Side-chain replacements in a nanobody against a DUF6916 protein

The target was a DUF6916 domain-containing protein from Undibacterium.

Target sequence: MNLSAELFQDHLQTSFFIPVQPEEKLELTLNAIQIRPEDQSPYHQFSLFFLCSDELQLQQGSYLLQHSNLPDMQLFLVPVANSGQTYTYQASFTIEKSQLG

Starting nanobody, numbered sequentially along the chain: QVQLQESGGGLVQAGGSLRLSCVASGRKIEGDNVVWFRQAPGKERKFVAAINDFGTNYAESVKGRFTISRDNAKNTVHLQMNSLKPEDTAVYYCHSSFIFTYDSYWGKGTQVTVSS

Computed backbone of the complex, before any changes:
């Protein structure tokens, strides 16, 4: 599977899930994708922004994310904002364009 | 109250053009990630194009034919659709969101029908 922003574009505003216990999952909404300008860069760089309104706040780290239309994937999430009961997590990618096939 | 209103849809022959507008009221869309999606009957909503402070990006199926732009003074995002094909037939939705809150908004959609 090629990890690029295009993989996630159709899944904006849909739910991703992180298993936190054997039968419990934390629900995250993919809210935004930012793609850095790539003119003449050898890198494809983008970020995913996930929102969560659960009382459980994730620490920075690697998490298994599940989605009904995507394979399971491990993503490194960084908490970047808190607005009331909403937490925002960012996953950032830097991928050499030669590896996108 | 925040509202997004799409306009500019209609019936057009293949090869033709349409220009969609998404006008926001109740919030400034400057700085938002503004996205056009489209949905054909019985199918999942698909990404078309997005604009934000870092630039634009497009679904592969529309690259070179569609252009997204933003007029911050009019609080409006446009989608210029050229060289239309029957497979572009769908309801087109505008969505605007800020990256740090669930403050996100959908328009009601505008129908685009491309006849062969």
């Amino acid at each position: 599977m090629n990890l690029s922003a295009e993989l996630f574009q159709d899944h904006l505003q849909t739910s991703f899930f992180i298993p936190v216990q054997p039968e419990e999952k934390l629900e995250l909404t993919l809210n935004a994708i930012q793609i850095r300008p790539e003119d003449q860069s050898p890198y494809h760089q983008f970020s995913l922004f996930f929102l969560c309104s659960d009382e459980l706040q994730l620490q920075q780290g690697s998490y298994l994310l599940q989605h009904s239309n995507l394979p399971d994937m491990q993503l490194f999430l960084v908490p970047v904002a808190n607005s009331g009961q909403t937490y925002t997590y960012q996953a950032s990618f830097t991928i050499e364009k030669s590896q996108l096939g | 109250q925040v509202q997004l209103q799409e306009s500019g849809g209609g019936l057009v022959q293949a090869g033709g053009s349409l220009r969609l507008s998404c006008v926001a009221s109740g919030r400034k869309i400057e700085g938002d990630n503004v996205v056009w999606f489209r949905q054909a009957p019985g199918k999942e909503r698909k990404f078309v194009a997005a604009i934000n402070d870092f630039g634009t990006n497009y679904a592969e199926s529309v690259k070179g034919r569609f252009t997204i732009s933003r007029d911050n003074a009019k609080n409006t995002v446009h989608l210029q659709m050229n060289s239309l094909k029957p497979e572009d037939t769908a309801v087109y939705y505008c969505h605007s969101s800020f990256i740090f809150t669930y403050d996100s908004y959908w328009g009601k959609g505008t129908q685009v029908t491309v006849s062969s």

Every structure here was computed, and the effect of each replacement was inferred from the modelled interface rather than measured.

1. Asn57→Phe, in the nanobody's CDR2, made a poorer predicted binder than the starting design. The asparagine had hydrogen-bonded to the target's Gln9 and rested against its Ile35. A phenyl ring cannot make that bond, and the model found no convincing placement for the variant.

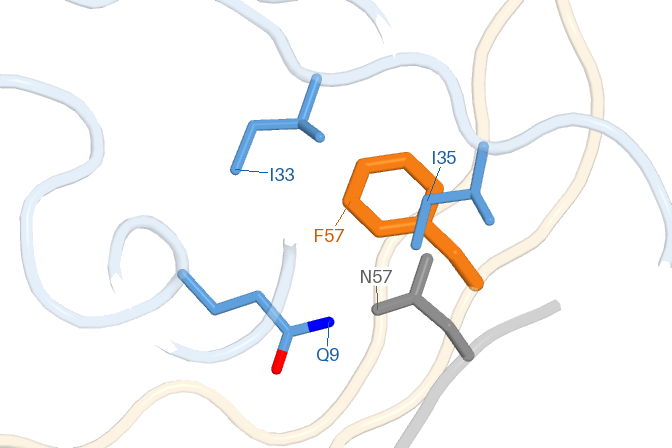
Asn57→Phe near the target's Gln9, Ile33 and Ile35, with the old side chain gray, the new one orange and target residues blue. Dashes in these pictures mark polar contacts in a single prediction; the description keeps to bonds found in a majority of the models.

2. With Asn57→Leu, computed binding went down, and the docking was again uncertain. Leucine is close to asparagine in size, so the two variants together suggested that the polar amide mattered more than bulk. The starting design remained the incumbent.

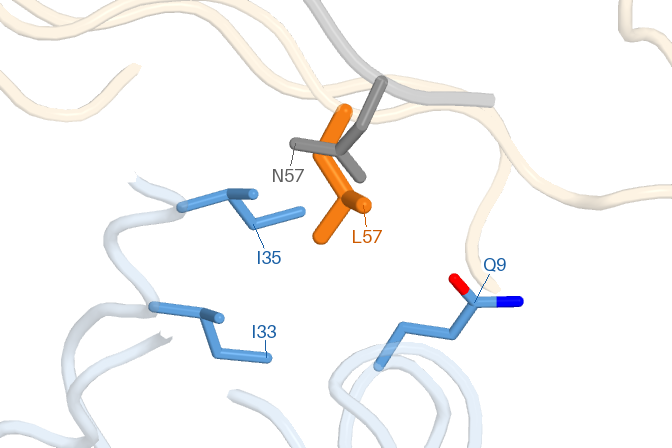
Asn57→Leu beside the target's Gln9, Ile33 and Ile35.

3. Phe54→Leu, also in CDR2, was predicted to boost binding and became the incumbent. Leucine lay against the target's Gln34, as the ring had, while the binder's Asn52 gained a hydrogen bond to the backbone of target Ile33. The smaller hydrophobic side chain may have let the loop settle closer to that strand.

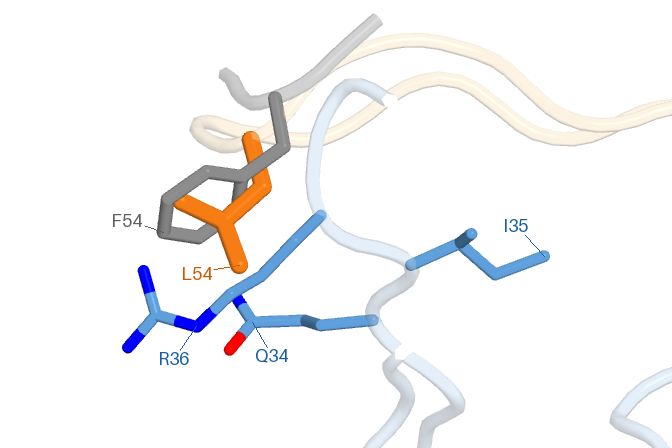
Phe54→Leu with the target's Gln34, Ile35 and Arg36.

4. The Tyr58→Arg variant underperformed the incumbent in silico. Both side chains, next along CDR2 from Asn57, only grazed the target's Gln9, so the contacts did not explain the difference.

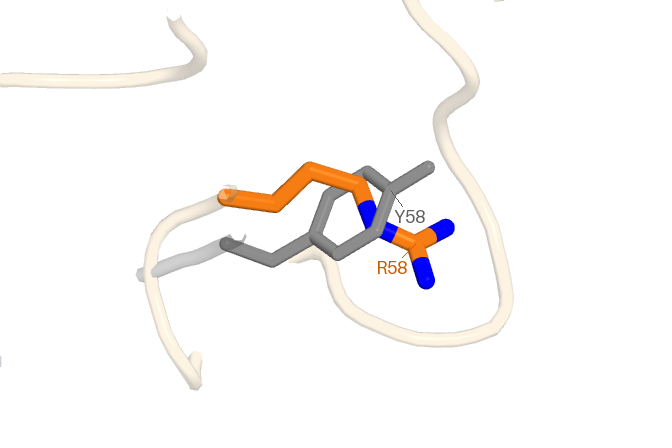
Tyr58→Arg, with no target residue close enough to be drawn.

5. Tyr58→His together with Ser97→Phe, in CDR3, was far less likely to bind, by the model. No reliable complex emerged. The binder's Tyr58 had been peripheral, whereas its Ser97 had hydrogen-bonded to the target's Asn31. Trading that small hydroxyl for a ring was a plausible cause, though the two replacements were not separated.

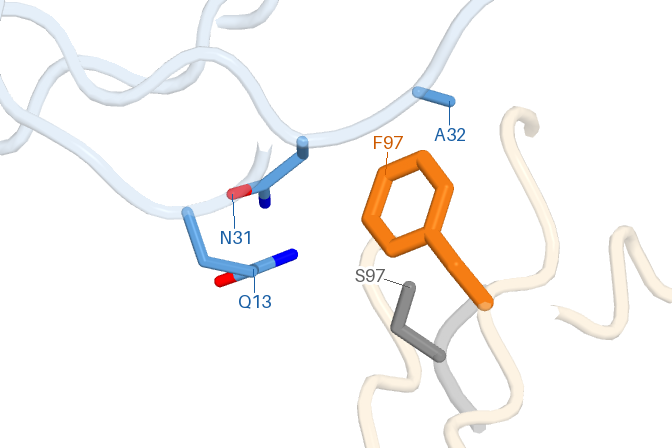
Ser97→Phe among the target's Gln13, Asn31 and Ala32.

6. Computed binding went up with Asn52→Asp in CDR2 and Ser97→Thr in CDR3, and both were carried forward. Threonine kept the hydrogen bond to the target's Asn31 and, with its extra methyl group, also packed against it. Asp52 gave up the bond to the backbone of target Ile33 and only brushed that strand. In CDR3, Ile99 reached the target's Gln34 and Phe100 its Val80, while Tyr102 lost its bonds to the backbone of target Cys52 and Ser53. The threonine offered the easier explanation, but neither replacement was tested alone.

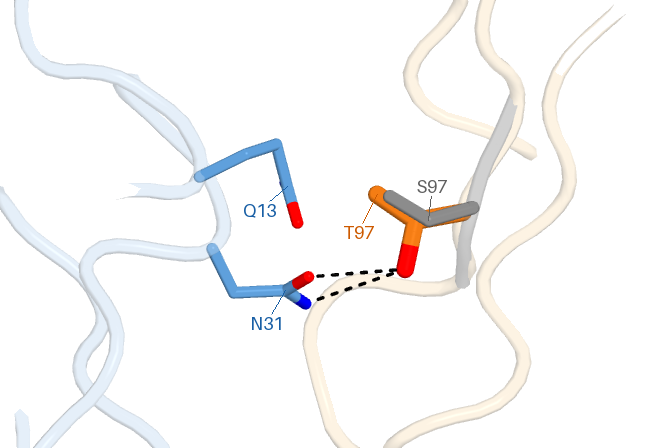
Ser97→Thr next to the target's Gln13 and Asn31.

7. Thr97→Tyr with Phe100→Pro, both in CDR3, gave a much poorer predicted binder. The tyrosine spread over the target's Asn31, Ala32 and Phe49 without threonine's hydrogen bond. Phe100 had lain against target Phe49, Val80 and Ala81 and made a backbone bond to Thr88; proline, which has neither an aromatic ring nor a backbone NH, held no lasting contact. The binder's Val35 and Phe47 also came away from target Leu12, suggesting a shift of the whole nanobody.

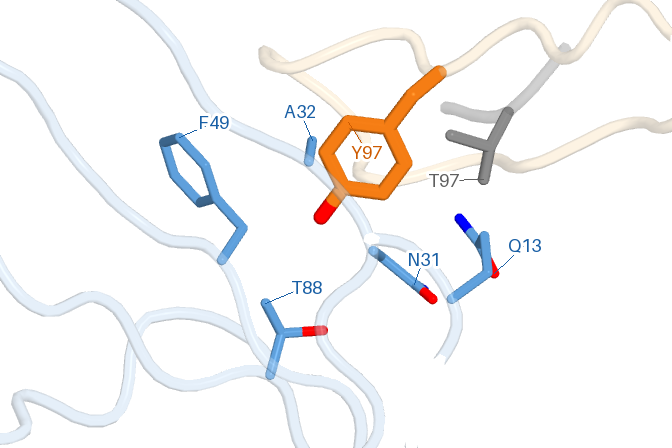
Thr97→Tyr with the target's Gln13, Asn31, Ala32, Phe49 and Thr88.

8. Leu54→Asp was predicted to diminish binding sharply. The leucine had covered the target's Gln34, and with aspartate the model could not dock the nanobody with confidence. Since phenylalanine and leucine had both packed there, the site seemed to want a nonpolar surface, which a short, charged side chain could not supply.

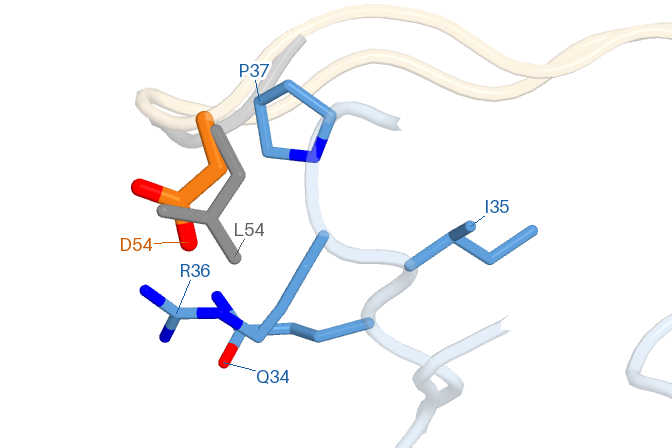
Leu54→Asp, laid onto the earlier design's pose, with the target's Gln34, Ile35, Arg36 and Pro37.

9. Combining Asn33→Asp in CDR1 with Thr97→Tyr sent computed binding steeply down. Asn33 had packed against the target's Ala32, which the aspartate merely skimmed. Tyr97 now lay on that alanine, and threonine's bond to target Asn31 was gone. The binder's Val35 and Phe47 again lost target Leu12. That echo of the previous Tyr97 variant cast suspicion on the tyrosine without isolating it.

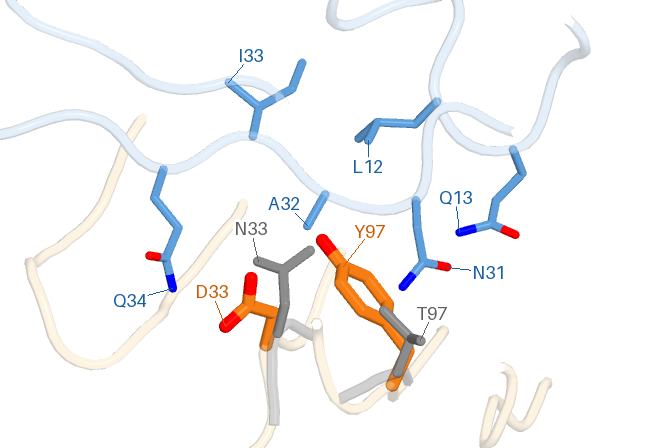
Thr97→Tyr and Asn33→Asp with the target's Leu12, Gln13 and Asn31 through Gln34.

10. Ile99→Phe, in CDR3, underperformed badly in silico. Isoleucine had fitted against the target's Gln34 and Phe49 while its backbone bonded to Asn31. The ring kept that packing and added target Ala32, but the backbone bond disappeared. Although some contacts formed elsewhere, the binder's Asn33 left Ala32, and its Val35 and Arg45 left target Leu12. The larger side chain probably propped the surfaces apart.

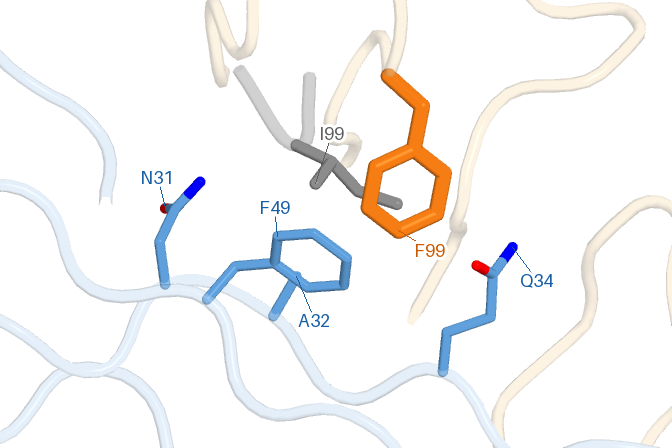
Ile99→Phe among the target's Asn31, Ala32, Gln34 and Phe49.

11. By the model, Thr97→Tyr with Asp103→Glu was much less likely to bind. Neither acid at CDR3 position 103 engaged the target consistently. Tyr97 covered the target's Asn31 and Ala32 without a hydrogen bond, and the binder's Asn33 and Val35 lost their hold on target Ala32 and Leu12. Tyrosine had now fared similarly with three different partners, which suggested that position 97 had too little room for it.

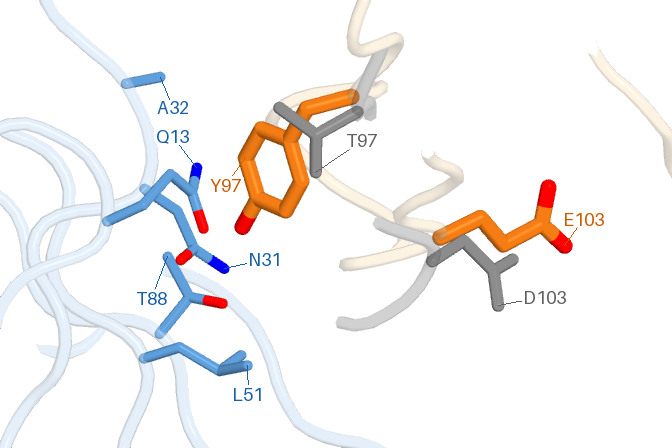
Thr97→Tyr and Asp103→Glu with the target's Gln13, Asn31, Ala32, Leu51 and Thr88.

12. Val35→Phe, in CDR1, yielded a far poorer predicted binder. The ring touched the target's Leu12, as valine had, but the binder's Phe47 lost that leucine, its Asn33 lost target Ala32, and its Thr97 no longer bonded to target Asn31. New backbone bonds from further along CDR3 did not compensate. The space around Leu12 appeared to be adequately filled already.

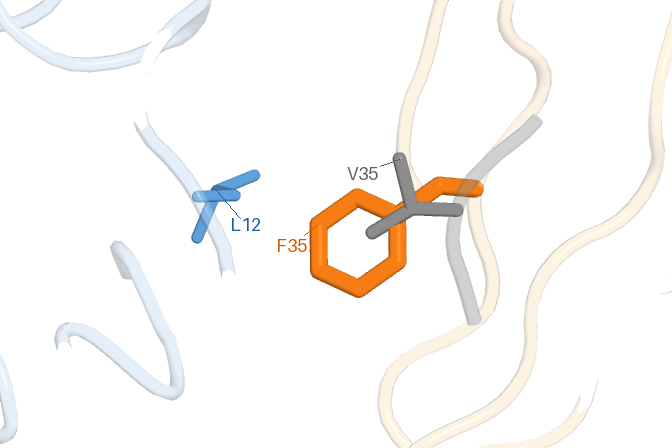
Val35→Phe against the target's Leu12.

13. Computed binding fell markedly with Thr97→Ile. Isoleucine is branched like threonine and still packed against the target's Asn31, but had no hydroxyl to bond with it. Other contacts shifted too, with the binder's Phe100 leaving target Val80 and its Trp106 leaving target Gln13. This single replacement was the clearest sign that position 97 favored a small, polar side chain.

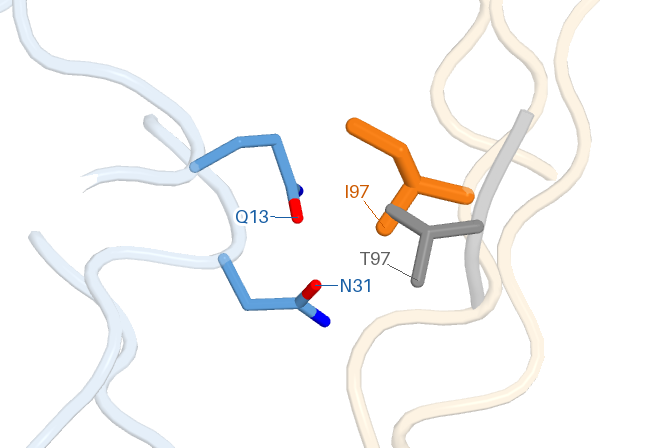
Thr97→Ile beside the target's Gln13 and Asn31.

14. Ile99→Pro and Ser104→Ala, both in CDR3, were together predicted to diminish binding greatly. The modelled complex became unreliable. Ser104 had hardly reached the target's Gln13, whereas Ile99 had contacted its Asn31, Gln34 and Phe49. Proline shortens the side chain and restricts the backbone, making it the likelier, though unproven, cause.

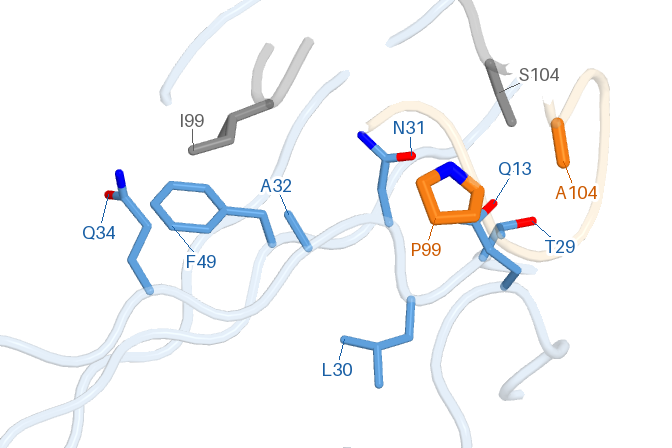
Ile99→Pro and Ser104→Ala, laid onto the earlier design's pose, with target residues including Gln13, Asn31, Gln34 and Phe49.

15. The variant carrying Val35→Ile in CDR1 and Tyr102→Thr in CDR3 underperformed by a wide margin in silico. Ile35 still met the target's Leu12, and Thr102 kept target Leu51 while exchanging Thr29 for Thr86. However, the binder's Asn33, Thr97 and Ile99 lost packing along the target strand from Asn31 to Gln34. Extra bulk at position 35 would fit the phenylalanine result, but the blame could not be divided.

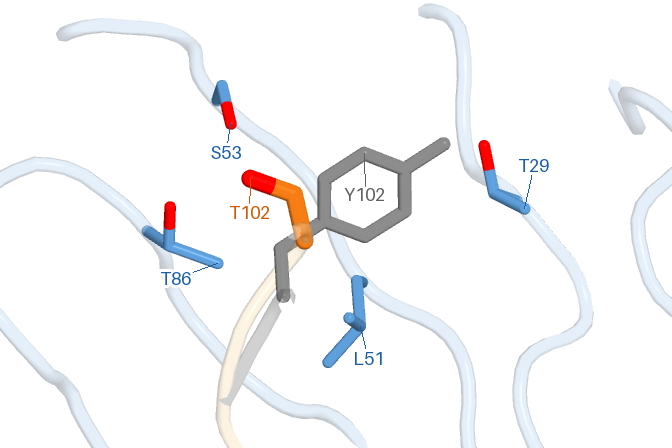
Tyr102→Thr with the target's Thr29, Leu51, Ser53 and Thr86.

16. Phe98→Asn with Tyr102→Gly, both in CDR3, made a better predicted binder and the new incumbent. The backbone of Phe98 had bonded to the target's Asn31, whereas Asn98 made no persistent contact. Glycine gave up tyrosine's packing on target Thr29 and Leu51, and the binder's Thr97 and Ile99 also lost their bonds to Asn31. The contacts therefore did not account for the gain. Shedding two rings may have let the loop sit more easily.

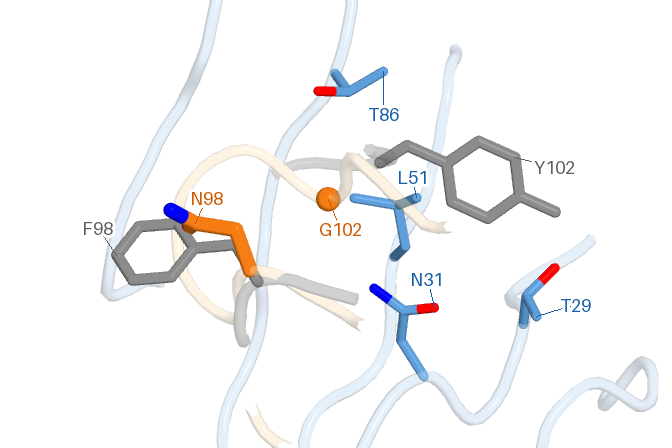
Tyr102→Gly and Phe98→Asn with the target's Thr29, Asn31, Leu51 and Thr86.

17. Asp52→Met in CDR2, paired with His95→Ser at the base of CDR3, left the nanobody far less likely to bind, by the model. Methionine packed against the target's Gln34, which aspartate had only brushed, but the binder's Ile99 lost that same residue. The short serine gave up histidine's contact with target Gln13. Crowding at Gln34, a gap at Gln13, or both could have been responsible.

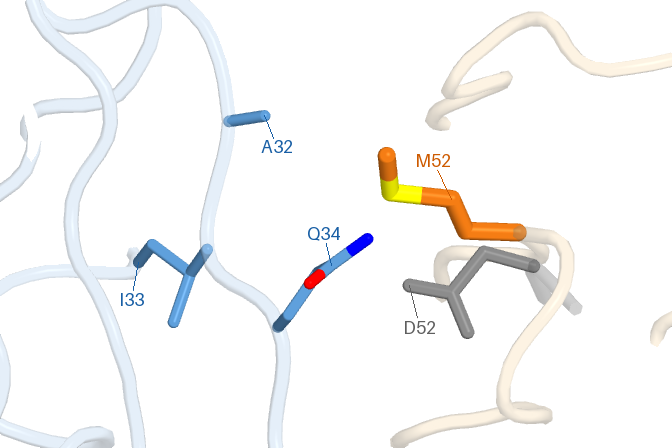
Asp52→Met near the target's Ala32, Ile33 and Gln34.

18. Asn33→Asp, this time alone, outperformed the incumbent in silico and was kept. Aspartate preserved the packing on the target's Ala32 and added a hydrogen bond to its Gln34, whose amide is a natural donor for a carboxylate. The binder's Thr97 regained its bond to target Asn31, and Ile99 made a backbone bond to target Thr88 while leaving Ala32 and Gln34. The binder's Asn57 lost its bond to target Gln9. The result pointed further toward Tyr97 as the trouble in variant 9, although the background had since changed.

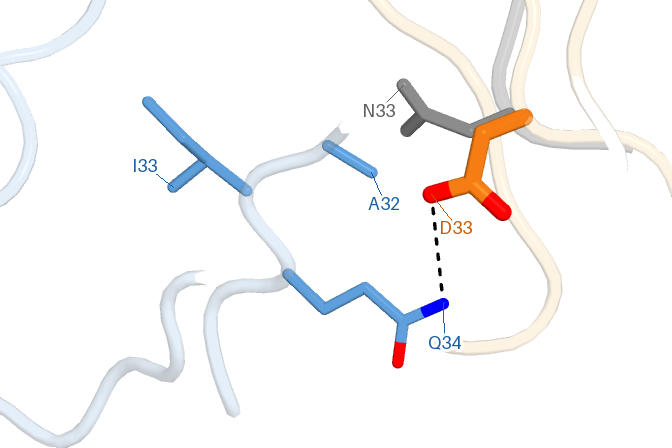
Asn33→Asp with the target's Ala32, Ile33 and Gln34.

That last variant was the best overall, a far better predicted binder than the start, with a confidently modelled interface. It carried Asn33→Asp, Asn52→Asp, Phe54→Leu, Ser97→Thr, Phe98→Asn and Tyr102→Gly.

Final sequence: QVQLQESGGGLVQAGGSLRLSCVASGRKIEGDDVVWFRQAPGKERKFVAAIDDLGTNYAESVKGRFTISRDNAKNTVHLQMNSLKPEDTAVYYCHSTNIFTGDSYWGKGTQVTVSS

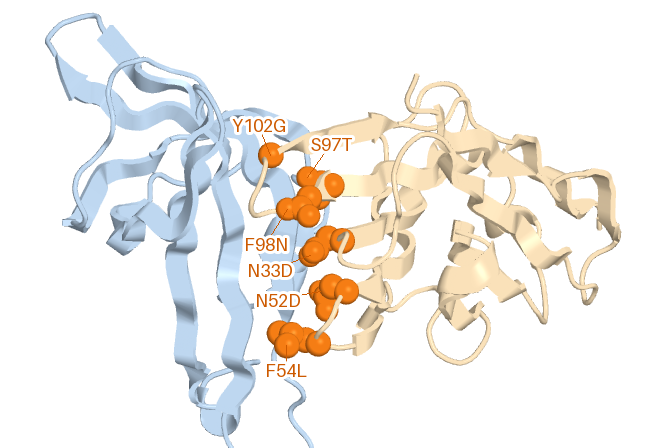
The final complex, with the target pale blue, the binder pale orange and the side chains that differ from the start as orange spheres.

The predictions favored a close fit along the target strand from Asn31 to Ile35. On the binder, that meant a small hydroxyl-bearing threonine at 97 for Asn31, aspartate at 33 for Ala32 and Gln34, and a medium-sized hydrophobe at 54, also for Gln34. Asparagine at 57, beside target Ile35, did better than nonpolar alternatives, although its hydrogen bond was absent from the final model.

Around the target's Leu12, the models favored a compact valine at binder position 35, flanked by Phe37 and Phe47. The binder's Arg45 bonded to that leucine's backbone and its Lys46 formed a salt bridge with target Asp10, though these framework residues were never varied. In CDR3, His95 met target Gln13, Ile99 met Phe49, and Phe100 met Ala81, while the rings at 98 and 102 proved dispensable when removed together.

The predictions argued against extra bulk at binder positions 35, 97 and 99, loss of the hydroxyl at 97, and aspartate at 54. Proline at 99 or 100 was also suspect, though tested only in pairs. Above all, they favored side chains that let the binder meet the target's Leu12 and its Asn31 strand at the same time.